A histidine near the end of a helix sits in the middle of this site on a GGDEF domain-containing protein from an unclassified Vibrio, with hydrophobic and charged side chains around it. The binder is an antibody Fv, numbered sequentially along each chain. Every structure and outcome described here is computed, and none rests on a binding measurement.

Target sequence: ELTGCYSRFKGNQLIEQQIQRAQPFTLLYIDLDGFKAVNDEFGHDAGDKVLQITAQRILHLLDDGQFATRIGGDEVILCLPNIEDTKELEQFQSFLQHACRAPMFIHFQNVHIGLSVGLARFPHEGSCSDSLIQHADQMMYLTKRSRT

Starting design: VH: EVQLQESGPSLVKPSQTLSLTCSVTGDSIIRFEWSWIRKFPGNKLEYMGYIDLLGDTFYHPSLKSRISITRDTSKNQYYLQLNSVTTEDTATYYCASFTYPVWGAGTTVTVSS VL: DIVLTQSPATLSVTPGDSVSLSCRASQSVDLMLHWYQQKSHESPRLLIKYATLRASGIPSRFSGSGSGTDFTLSINSVETEDFGMYFCQQSYNDVYTFGGGTKLEIK

Predicted complex (target, then binder):
Amino acid sequence: ELTGCYSRFKGNQLIEQQIQRAQPFTLLYIDLDGFKAVNDEFGHDAGDKVLQITAQRILHLLDDGQFATRIGGDEVILCLPNIEDTKELEQFQSFLQHACRAPMFIHFQNVHIGLSVGLARFPHEGSCSDSLIQHADQMMYLTKRSRT
Amino acid sequence: EVQLQESGPSLVKPSQTLSLTCSVTGDSIIRFEWSWIRKFPGNKLEYMGYIDLLGDTFYHPSLKSRISITRDTSKNQYYLQLNSVTTEDTATYYCASFTYPVWGAGTTVTVSS
Amino acid sequence: DIVLTQSPATLSVTPGDSVSLSCRASQSVDLMLHWYQQKSHESPRLLIKYATLRASGIPSRFSGSGSGTDFTLSINSVETEDFGMYFCQQSYNDVYTFGGGTKLEIK
């Protein structure tokens, strides 16, 4: 695996297990800002390294029971069991943004990326894996659009 | 839960090659970067290098001419080779992932005639 | 290499005292500074990651602060199991480095 994240299939399976336990959790849908530009300017190998480094930084932030799933090329979903508090989520997002935007030295270049993040809380914002992911994706997209 | 165990000789003669194995259990080694670190008798820690998820390596510049890190994904193991050792290579050697994070218990290697 | 300078080299205290350990980096490492504890005959144990975030299972008496070049590990009310070596480590670039350590010992 390029990133060390779970596959879409395995990640969905784990999310459904959380739902079956009726335990509250929060999903974060993450998109890498500027990833296409990295590929376009520095090539596909550089983009792969950016993705690998970013994913490893994300994994380092996670606690026991939390996990990350790679949905697509530059999209990652985090599952955070038993975190629903707005202040805790804001603190987590702050650490996430700081850790991931630290410079990456790739091909002797100093590369920076940002993250767009959307949230969905189980059970409040969805009752199944697909609806929670769709909600978080929509919130992430709205956040991304409000910046432009 | 991921666990790491170092194995290899406790005594190596000068000019020989030090070879160590790190056995990983609890998860696949392709999910993380894996490092070797050593602690000298004076409690100084030295980062030696890593092997990444794709099998590409990074070595500390001071060791680059003598070090090799490899892995065997089918055995879930990764390895350290350090060539042309001297008594200054006497240390406790650790395998670790900084990302998981997890460290092995360490194995002490003495380089002596 | 990014040099991490830890001070003091040795800190002698009585259980119950509160202490602060310093780590200074030769250049900014942003938040990419981590703290480890190593007791005799044990492997290093991660205490604090990303300057301020306690690792899983670490008691609340441990806390970290700082960013950039100046970092502090604080131990509120030292307990007998806390004596040992403390190292900072940076992951800002591929050449990870460790500080020289601070020995926390009983007075």

At the start, that histidine, target H60, forms hydrogen bonds with light-chain K49 and Y50 and the backbone of heavy-chain F98. A helical turn away, target Q56 meets heavy-chain R31, L53 and T99. Each mutant is made from, and compared with, the best design so far, called the incumbent.

The mutant heavy-chain D52S + light-chain K49N comes out far behind in the prediction. In the incumbent, heavy-chain D52 forms a salt bridge with target K49, and light-chain K49, a framework residue, hydrogen-bonds to the backbone of target H60. Shorter, neutral side chains would plausibly give up both links, but the mutant cannot be placed reliably on the target, and neither substitution can be blamed alone.

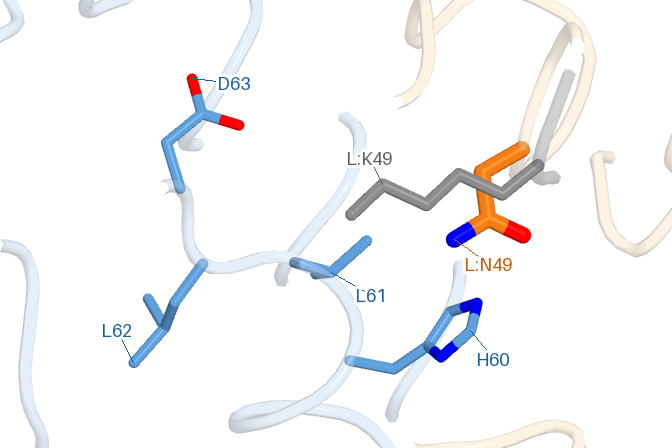
Light-chain K49N beside target H60, L61, L62 and D63, with the old side chain gray, the new one orange and the target's residues blue. These views use one predicted model apiece and draw its polar contacts as dashes; the description keeps to bonds found in a majority of the models.

Heavy-chain R31K falls behind in the prediction. In CDR-H1, the arginine hydrogen-bonds to the backbone of target G4 and, through its own backbone, to target Q56, whereas lysine only grazes them. Since the charge is unchanged, the combined loss of these bonds is the likely cost.

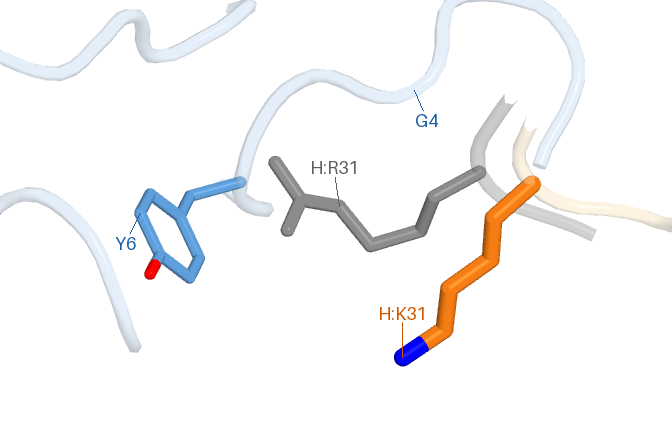
Heavy-chain R31K with target G4 and Y6.

The prediction also puts light-chain L31A + Y92F behind. Alanine in CDR-L1 still rests against target H98, and phenylalanine in CDR-L3 still meets target P103. The pair removes some hydrophobic bulk and a hydroxyl group, but the unchanged contacts do not explain the decline.

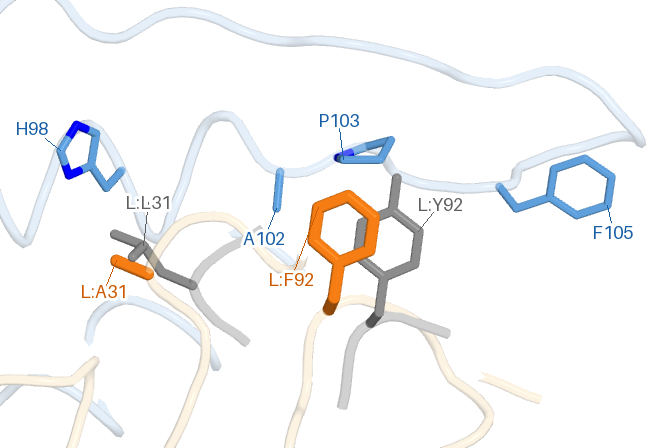
Light-chain L31A + Y92F with target H98, A102, P103 and F105.

Heavy-chain T99L + light-chain K49Y lands far behind in the prediction. The CDR-H3 threonine hydrogen-bonds to target Q56 and lies against Q56 and L59. Leucine lacks its hydroxyl, while tyrosine puts a bulky ring where a flexible lysine reaches the target H60 backbone. Either could disrupt the center of the site, though no dependable arrangement of the complex emerges to show how.

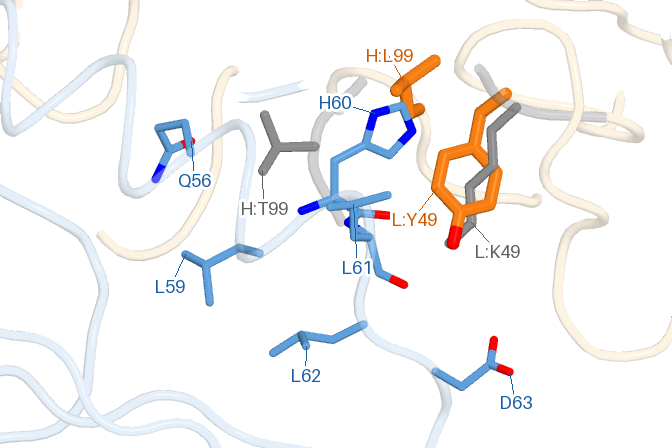
Heavy-chain T99L + light-chain K49Y, laid onto the incumbent's pose, with target Q56, L59, H60, L61, L62 and D63.

With light-chain H34L + K49V, the design again comes out far behind in the prediction. Light-chain H34 only brushes target H60, and valine cannot replace the lysine's hydrogen bond; the mutant's own contacts are uncertain. Every large setback so far removes light-chain K49, which suggests that it matters, although it is never changed alone.

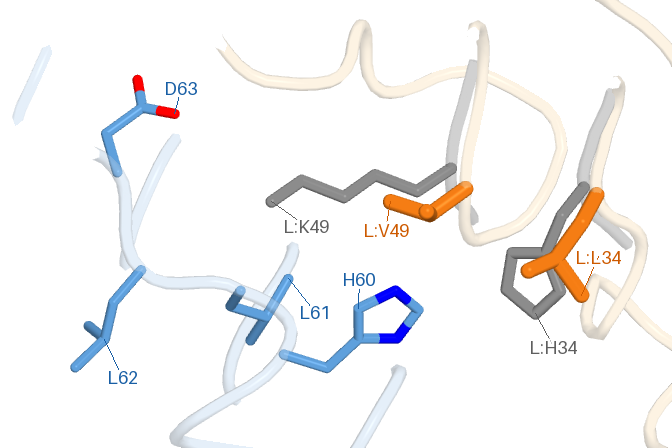
Light-chain H34L + K49V, superimposed on the incumbent's pose, with target H60, L61, L62 and D63.

Heavy-chain L54R + light-chain T52G comes out ahead in the prediction and becomes the incumbent. The CDR-H2 arginine keeps the leucine's contact with target L2 and adds a salt bridge to target D48, as suits a side chain with a nonpolar stem and a charged tip. Light-chain position 52 only skims target F95 before and after. The salt bridge is a plausible explanation, but the substitutions are not tested separately.

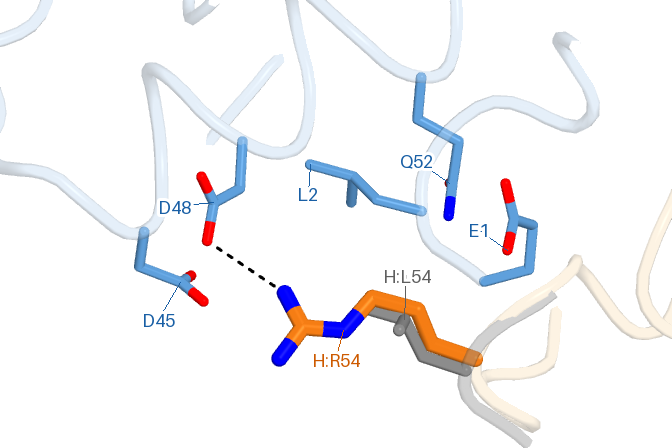
Heavy-chain L54R among target E1, L2, D45, D48 and Q52.

Light-chain L31I moves ahead in the prediction and is carried forward. Leucine contacts target H98, while isoleucine reaches both H98 and A99, and neighboring light-chain D30 gains a hydrogen bond to target H98. The side chains are equal in size, so branching closer to the backbone probably seats CDR-L1 better against this helix.

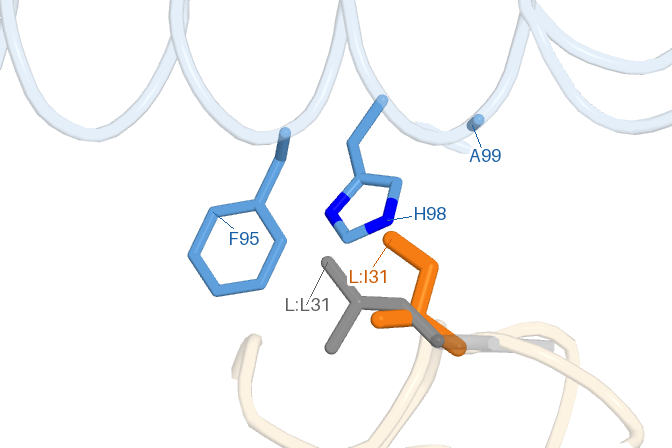
Light-chain L31I with target F95, H98 and A99.

The prediction places heavy-chain E33F + light-chain L53R ahead, and both substitutions join the incumbent. In CDR-H1, glutamate hardly reaches target Q52 and Q56, whereas phenylalanine lies against both and makes a backbone hydrogen bond to Q56. In CDR-L2, arginine retains the leucine's contact with target F95, adds target L61 and forms a salt bridge with target D63. Heavy-chain T99 also settles against target H60. Fuller coverage of the helix and the new charge pair may both contribute, in unknown shares.

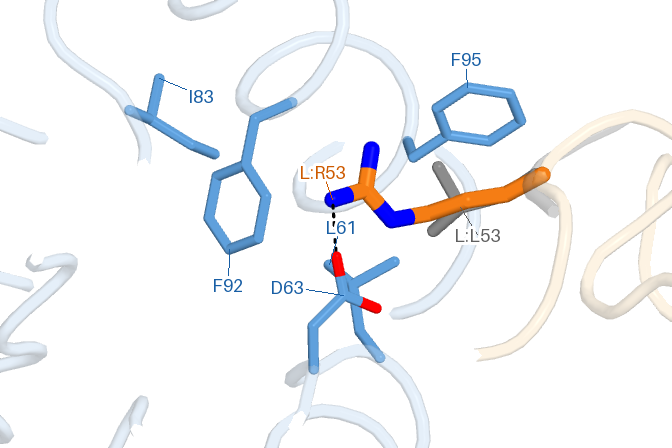
Light-chain L53R among target L61, D63, I83, F92 and F95.

Heavy-chain T99Q + light-chain R53I drops behind in the prediction. Glutamine still touches target Q56 but loses the threonine's hydrogen bonds and its contact with target L59 and H60. Isoleucine keeps target F95 but gives up L61 and the D63 salt bridge. Elsewhere, heavy-chain R31 and F33 lose their backbone bonds to target Q56, and light-chain K49 loses its own salt bridge to target D63. These losses appear to outweigh new contacts of heavy-chain L53 with target L2 and light-chain I31 with target F95.

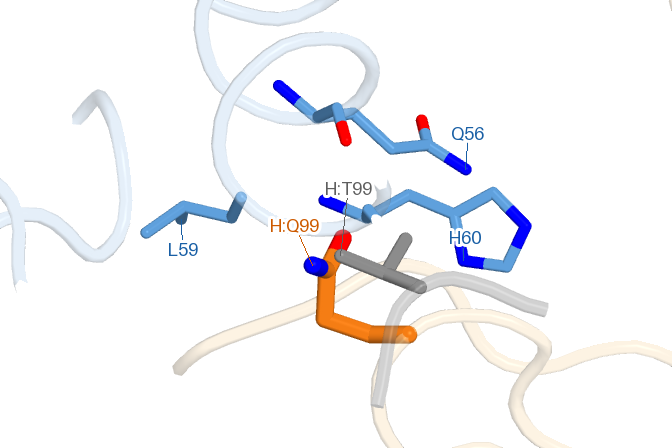
Heavy-chain T99Q with target Q56, L59 and H60.

Heavy-chain R31K + L53T comes out about level in the prediction, so the incumbent stays. Lysine touches target G4 without hydrogen-bonding to it, but this time keeps the backbone bond to target Q56. In CDR-H2, threonine exchanges the leucine's packing against target E1 and T3 for hydrogen bonds to target Q52 and the backbone of E1 and L2. Light-chain R53 gains a bond to the target L61 backbone and contact with target F92. Gains and losses may roughly cancel.

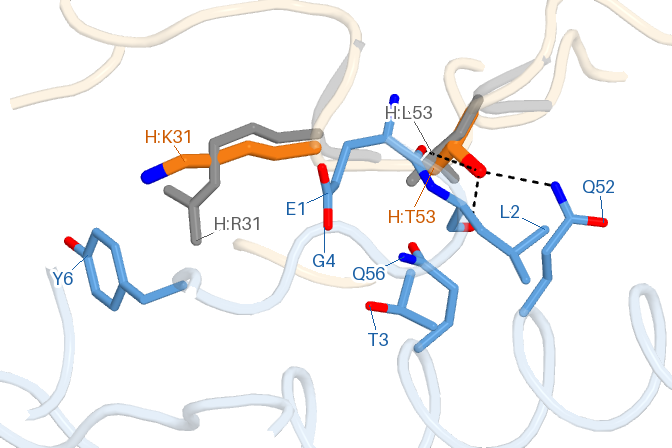
Heavy-chain R31K + L53T with target E1, L2, T3, G4, Y6, Q52 and Q56.

Heavy-chain R31K + F32Y is likewise about level in the prediction and is not kept. Lysine again loses the bond to target G4 and retains the one to Q56, which may be why it is tolerated here, unlike in the starting design. Either ring at heavy-chain position 32 makes only glancing contact with target Q56 and L59. Nearby packing shifts both ways: heavy-chain F33 gains target I53, for example, while light-chain Y92 loses target F105.

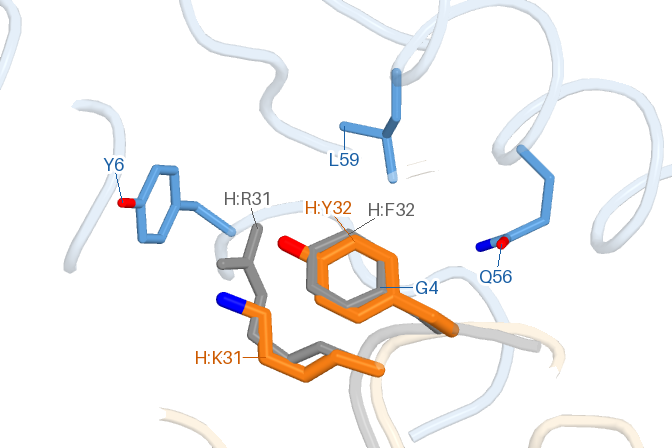
Heavy-chain R31K + F32Y with target G4, Y6, Q56 and L59.

The prediction leaves heavy-chain L53T + light-chain N93S roughly even with the incumbent, which stands. Threonine trades packing against target E1 and T3 for hydrogen bonds to target Q52 and the L2 backbone. In CDR-L3, the shorter serine loses the asparagine's contact with target F105, while heavy-chain R31 and F33 add packing against target G4 and I53, respectively. Heavy-chain position 53 seems to accept either polar or nonpolar contacts.

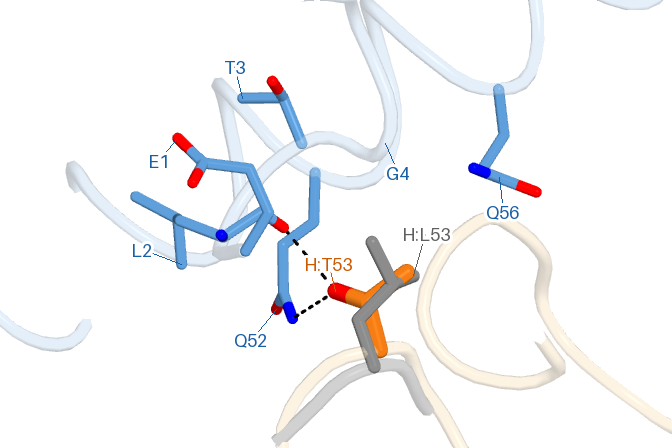
Heavy-chain L53T with target E1, L2, T3, G4, Q52 and Q56.

On its own, heavy-chain F32Y comes out about level in the prediction and is not adopted. Phenylalanine lies at the fringe of target Q56 and L59, and tyrosine makes firmer contact with L59, to no evident benefit. This also suggests that heavy-chain R31K is close to neutral when paired with it.

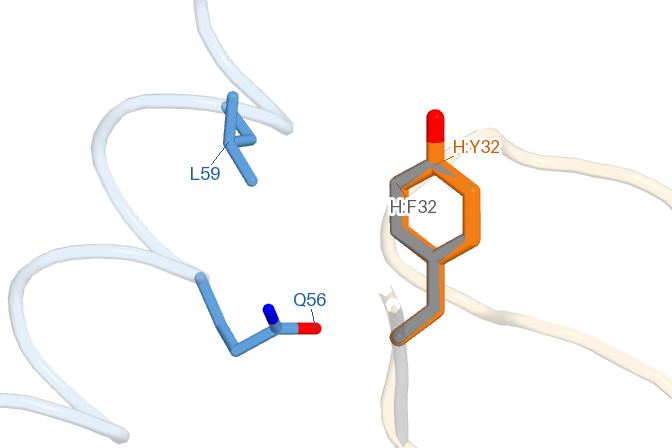
Heavy-chain F32Y with target Q56 and L59.

Heavy-chain I30T is neither clearly ahead nor behind in the prediction, leaving the incumbent in place. Both side chains scarcely reach target E1, and heavy-chain R31 gains some packing against target G4. This CDR-H1 position is probably too peripheral for its polarity to matter much.

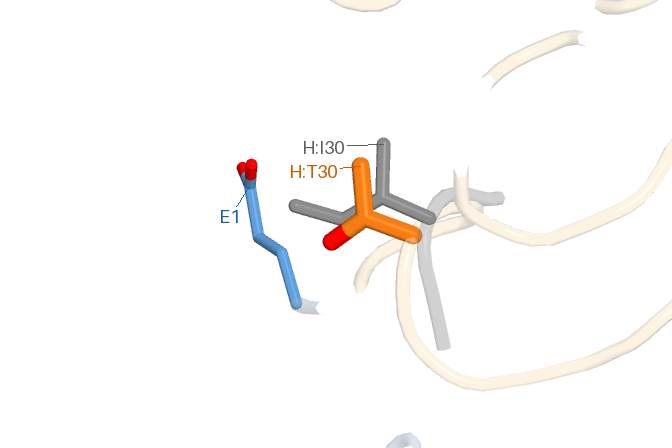
Heavy-chain I30T beside target E1.

The best design overall carries heavy-chain E33F + L54R and light-chain L31I + T52G + L53R. It comes out far ahead of the starting design in the prediction, and its interface is modelled with confidence.

Final design: VH: EVQLQESGPSLVKPSQTLSLTCSVTGDSIIRFFWSWIRKFPGNKLEYMGYIDLRGDTFYHPSLKSRISITRDTSKNQYYLQLNSVTTEDTATYYCASFTYPVWGAGTTVTVSS VL: DIVLTQSPATLSVTPGDSVSLSCRASQSVDIMLHWYQQKSHESPRLLIKYAGRRASGIPSRFSGSGSGTDFTLSINSVETEDFGMYFCQQSYNDVYTFGGGTKLEIK

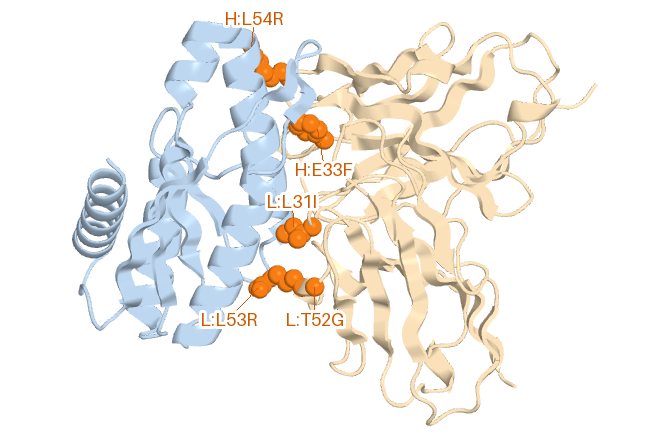
The whole final complex, with the target pale blue, the binder pale orange and the side chains that differ from the start as orange spheres.

Against this target, the predictions favor a binder anchored on target Q56, H60 and the loop that follows. Lysine at light-chain 49 suits that loop, bonding to the backbone of target H60, L61 and L62 and pairing with D63. A compact threonine at heavy-chain 99 and an aromatic ring at heavy-chain 33 cover the helix, supported by heavy-chain R31 and light-chain Y50. Arginine fits where a hydrophobic residue adjoins an acid: at heavy-chain 54 by target L2 and D48, and at light-chain 53 by target L61, F95 and D63. Heavy-chain D52 supplies the acid opposite target K49, and isoleucine is preferred to leucine at light-chain 31, the only gain traced to a single substitution.

The predictions disfavor mutants that remove light-chain K49, enlarge heavy-chain T99 or give up these salt bridges, and also light-chain L31A + Y92F, though all of this evidence comes from paired substitutions. The changes tried at heavy-chain 30, 32 and 53 and light-chain 93 are tolerated but bring no predicted gain.